Designing a nanobody against a SnoaL-like protein

A glutamate on one of the target's helices stood out at this site, with the starting nanobody's CDR1 and CDR2 loops converging on it. The target was a SnoaL-like domain-containing protein from Actinomycetes, possibly one domain of a longer chain.

Target sequence: MYHAIIRARVRSLWRRIGTGDYRAAVATAAPDLRFRFAGDTPLGAELVGRDGFEEWFRALYQRFPGIRLTAREVLVRGWPWRTTVVVRLDVAATLADGTPYRNEAVQWITLRWGRMTADEVLEDTKALDEACRRQDAAVAAATA

Starting nanobody: EVQLVESGGGLVQAGGSLRLSCVASGINIEDKYMAWYRQPPGNERDWVATISKYFIRYADSVKGRFTVSRDNAKNTLYLQMNSLEPEDTATYYCWDNSHLIWGQGTLVTVSS

That glutamate was Glu55, numbering sequentially along each chain rather than by an antibody scheme. CDR2 also reached the target's stretch from Gly39 to Leu47, while the nanobody's framework met target Asp40, Pro42, Arg63, Arg133 and Asp136. Every structure and effect on binding described here was computed, and none was measured. Each variant was built on the best design so far, the incumbent, and compared with it.

The first mutation, N28T, replaced a CDR1 asparagine that had no lasting contact with the target. Predicted affinity was essentially unchanged, and the starting design stayed. Threonine made no steady contact either, so the position probably lay outside the interface.

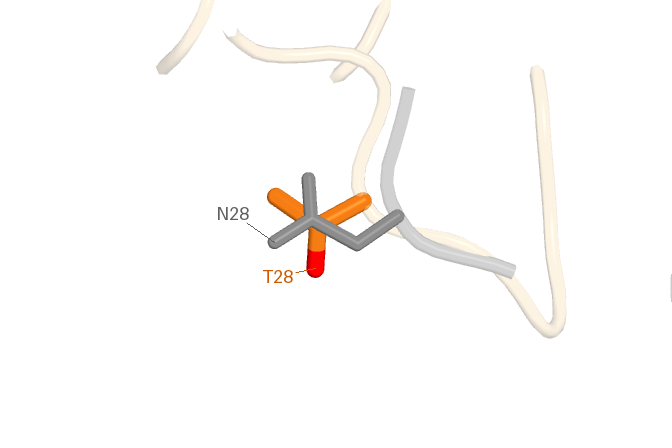
N28T, with the old side chain in gray and the new in orange; target residues, blue in these close-ups, are too distant to appear here. Here and below, any dashes link polar atoms that lie close in one sampled model; only those that persist from model to model count as bonds in the text.

Y33E changed a CDR1 tyrosine that rested against target Glu55 and Ala59. The result was a large predicted loss. The model could not place this variant reliably, plausibly because it removed a broad ring and set a negative charge beside Glu55.

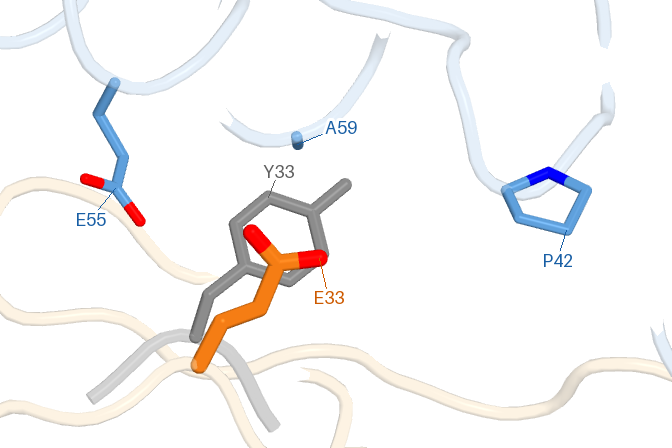
Y33E with target Pro42, Glu55 and Ala59.

In CDR2, Y54G removed a side chain that covered target Asp51, Gly52 and Glu55. By the model, the variant was far less likely to bind. No dependable arrangement emerged. A target glycine leaves a flat patch of helix for a ring to lie on, and the new glycine had nothing to cover it with.

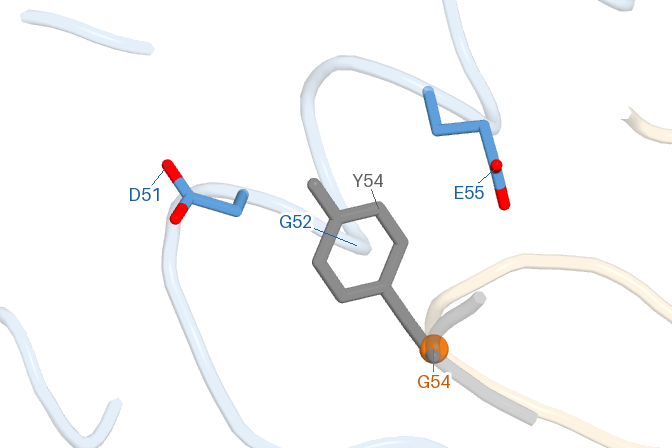
Y54G, overlaid on the earlier design's pose, with target Asp51, Gly52 and Glu55.

Y54K put lysine in place of the same tyrosine, beside the acidic Asp51 and Glu55. Predicted affinity was much lower, and the binding geometry was uncertain. Opposite charge apparently could not substitute for the ring's flat surface.

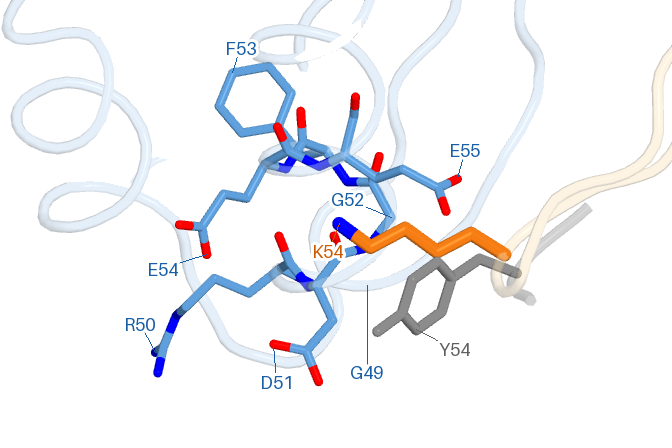
Y54K, overlaid on the earlier design's pose, with target residues including Asp51, Gly52 and Glu55.

Y33W returned to the tyrosine lying against target Glu55 and Ala59. It brought a predicted gain and became the incumbent. Tryptophan kept those contacts and reached target Trp56, while binder Trp47 picked up Asp40 and binder Phe55 picked up Ala45. The larger ring probably filled the space along the helix more completely.

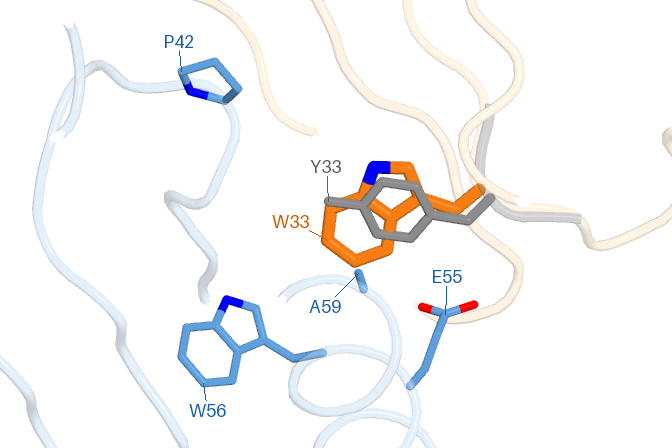
Y33W with target Pro42, Glu55, Trp56 and Ala59.

R57E reversed the charge of a CDR2 arginine that hydrogen-bonded to the backbone of target Gly39 and lay along Gly44 and Ala45. The predicted effect was strongly negative. The complex no longer had a trustworthy geometry, perhaps because glutamate was repelled by nearby backbone carbonyls and the target's Asp40 and Glu46.

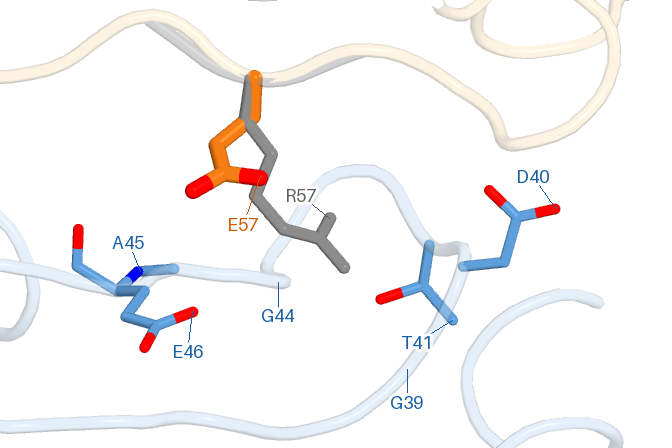
R57E, overlaid on the earlier design's pose, with target Gly39, Asp40, Gly44, Ala45 and Glu46.

S98T altered a CDR3 serine that only grazed target Gln62. The variant was about level with the incumbent by the score and was not kept. Threonine grazed Gln62 too, its extra methyl apparently finding little to do.

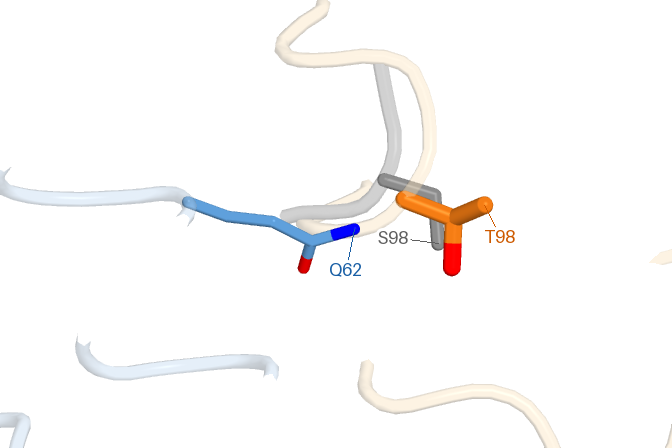
S98T with target Gln62.

With R57K, lysine replaced the arginine that met target Gly39, Gly44 and Ala45. Predicted affinity was higher, making this the new incumbent. Lysine stayed against Gly44 and Ala45, but the hydrogen bond to Gly39 disappeared, as did one between binder Tyr37 and target Asp136. The contacts did not explain the gain, though a slimmer positive side chain may have fitted more easily.

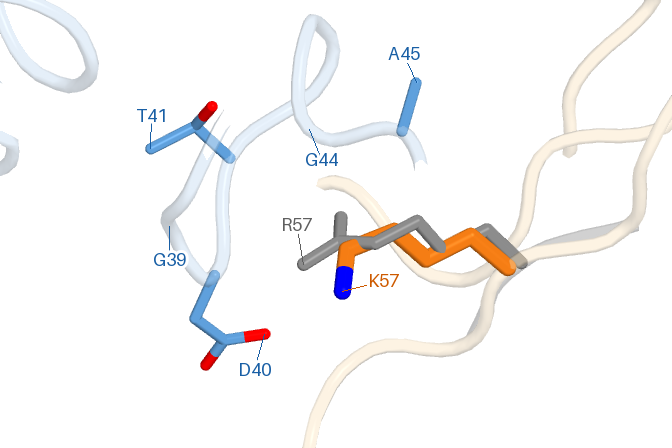
R57K with target Gly39, Asp40, Thr41, Gly44 and Ala45.

T50D changed a CDR2 threonine that lightly brushed target Pro42. This variant was far inferior by the score, and its placement was unreliable. Despite the faint original contact, the position may have been too enclosed for a charge, which a proline side chain could do nothing to stabilize.

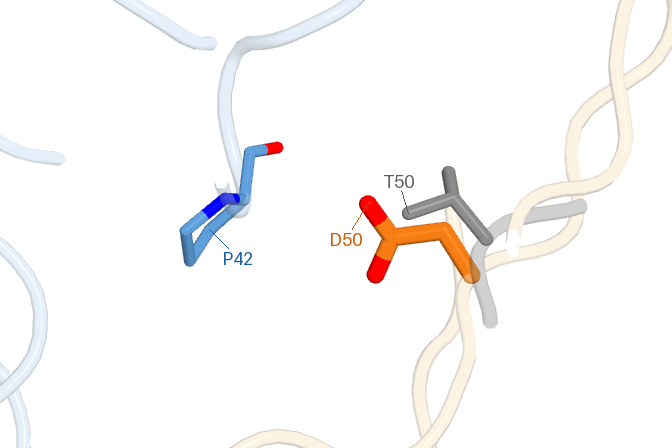
T50D with target Pro42.

In CDR3, L100Y replaced a leucine in marginal contact with target Gln62 and Val139. The predicted effect was positive, and the mutation was carried forward. Tyrosine lay against Arg63 and Val139 and hydrogen-bonded to Arg63 and Asp136. Binder Asn97 traded its hydrogen bond to Gln62 for contact with Ala59, and binder Lys57 lost Ala45. A ring with a polar tip likely suited this mixture of greasy and charged surfaces.

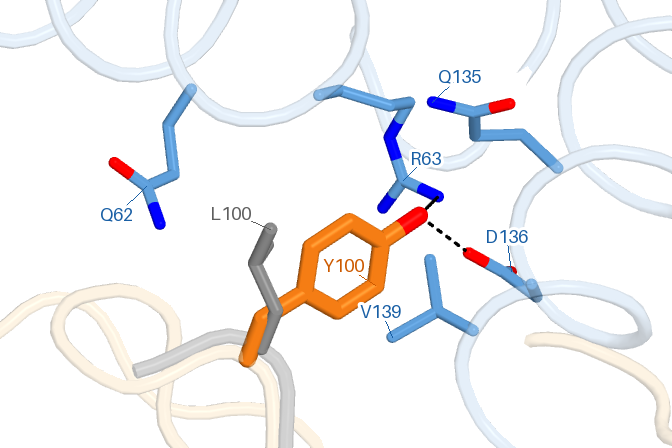
L100Y with target Gln62, Arg63, Gln135, Asp136 and Val139.

F55Y added a hydroxyl to the CDR2 phenylalanine nestled against target Ala45 and Leu47. Predicted affinity came out much lower. The ring kept both partners, but binder Tyr100 lost its hydrogen bond to Asp136, binder Trp47 left Asp40, and binder Asn97 left Ala59. Asn97 and Tyr100 both gained bonds to Gln62. The hydroxyl may have fitted poorly in this nonpolar spot and shifted the whole nanobody.

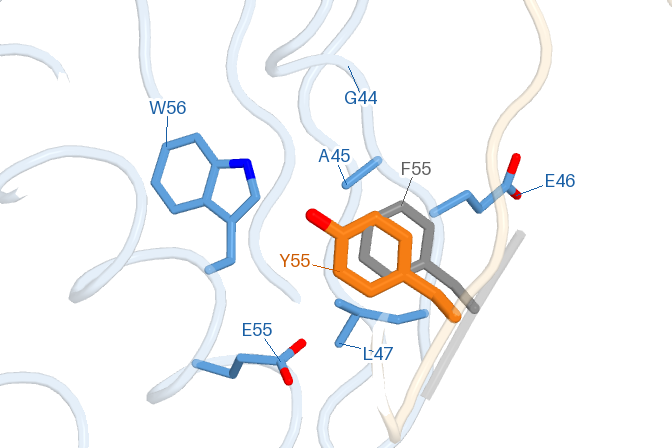
F55Y with target residues including Ala45, Leu47, Glu55 and Trp56.

S52K replaced the CDR2 serine that hydrogen-bonded to target Glu55. A large predicted loss followed, with no convincing model of the complex. Lysine could in principle pair with glutamate, but it was probably too long for a gap that serine already spanned.

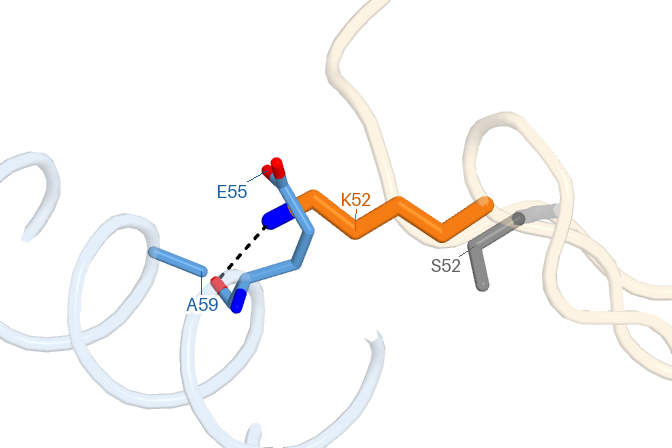
S52K with target Glu55 and Ala59.

Y54R put arginine where tyrosine covered target Asp51, Gly52 and Glu55. The model rated it much less likely to bind and could not settle on its position. Together with glycine and lysine, this suggested that the patch needed an aromatic face more than a positive charge.

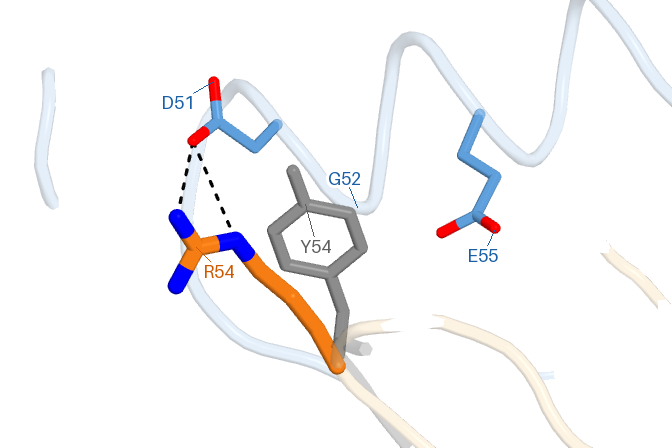
Y54R with target Asp51, Gly52 and Glu55.

F55W enlarged the phenylalanine that touched target Ala45 and Leu47. By the score, it was markedly inferior. Tryptophan kept those partners and added Trp56, and binder Lys57 bonded to the Gly39 backbone. However, binder Tyr100 and Trp102 lost their interactions with Asp136, and binder Asn97 left Ala59. As with tyrosine, extra bulk here may have pried loose the far side of the interface.

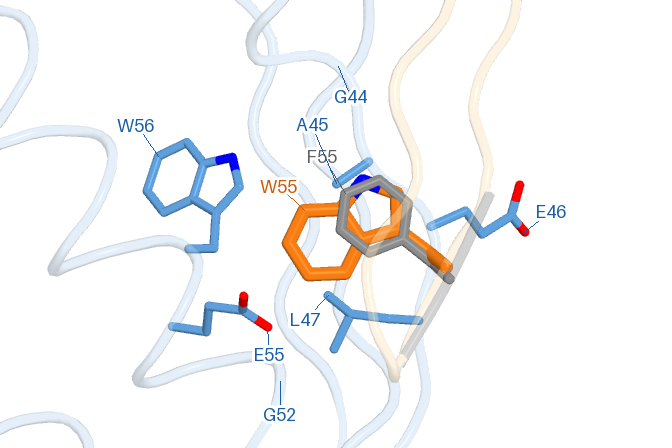
F55W with target residues including Ala45, Leu47, Gly52 and Trp56.

K57H exchanged the lysine resting on target Gly44 for histidine. Predicted affinity was lower, so lysine stayed. Histidine kept Gly44 and hydrogen-bonded to the Gly39 backbone, while binder Asn97 switched from Ala59 to Gln62. Since histidine is mostly neutral, the series at this position suggested that positive charge mattered more than the Gly39 bond.

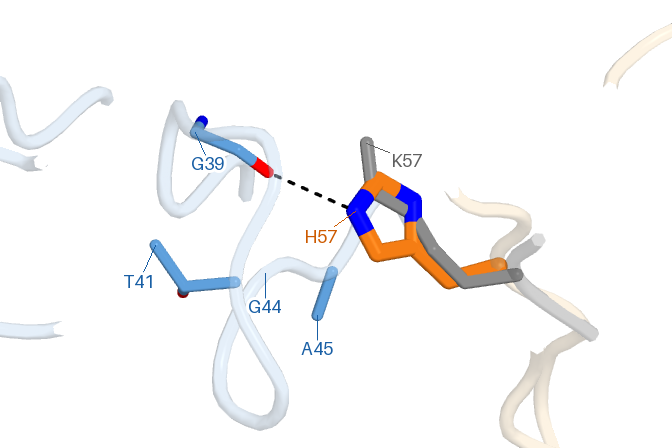
K57H with target Gly39, Thr41, Gly44 and Ala45.

The best design overall was Y33W/R57K/L100Y. Its predicted affinity was much higher than the starting nanobody's, and its interface was modelled with confidence.

Final nanobody: EVQLVESGGGLVQAGGSLRLSCVASGINIEDKWMAWYRQPPGNERDWVATISKYFIKYADSVKGRFTVSRDNAKNTLYLQMNSLEPEDTATYYCWDNSHYIWGQGTLVTVSS

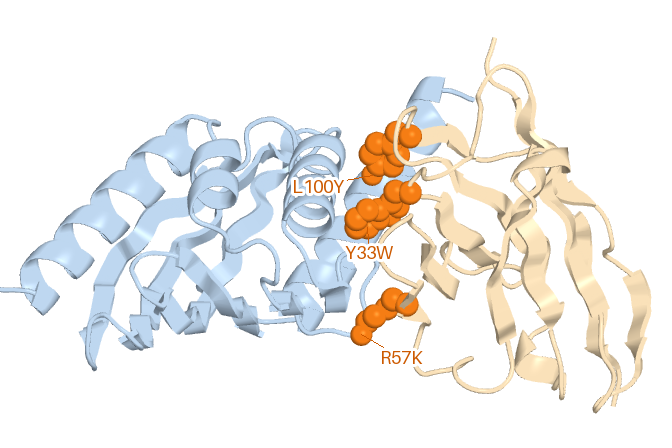
The whole final complex, with the target in pale blue, the binder in pale orange and the side chains that differ from the start as orange spheres.

For this target, the predictions favored aromatic rings matched to their surroundings: binder Trp33 against target Glu55, Trp56 and Ala59, Tyr54 over target Gly52, and Phe55 on target Ala45 and Leu47. They also favored a small hydrogen-bonding Ser52 beside target Glu55, a positive Lys57 by target Gly44, and a CDR3 Tyr100 linking target Arg63 and Asp136. The framework's contacts went untested, including Trp47 on target Asp40, Thr41 and Pro42, and the salt bridges from Glu44 and Asp46 to target Arg133.

The changes to avoid, by the model, were acids at binder positions 33, 50 and 57, histidine at 57, loss of the ring at 54, and anything bulkier than phenylalanine at 55. Even near the target's acidic residues, the predictions favored fit over added positive charge, keeping serine at 52 and tyrosine at 54.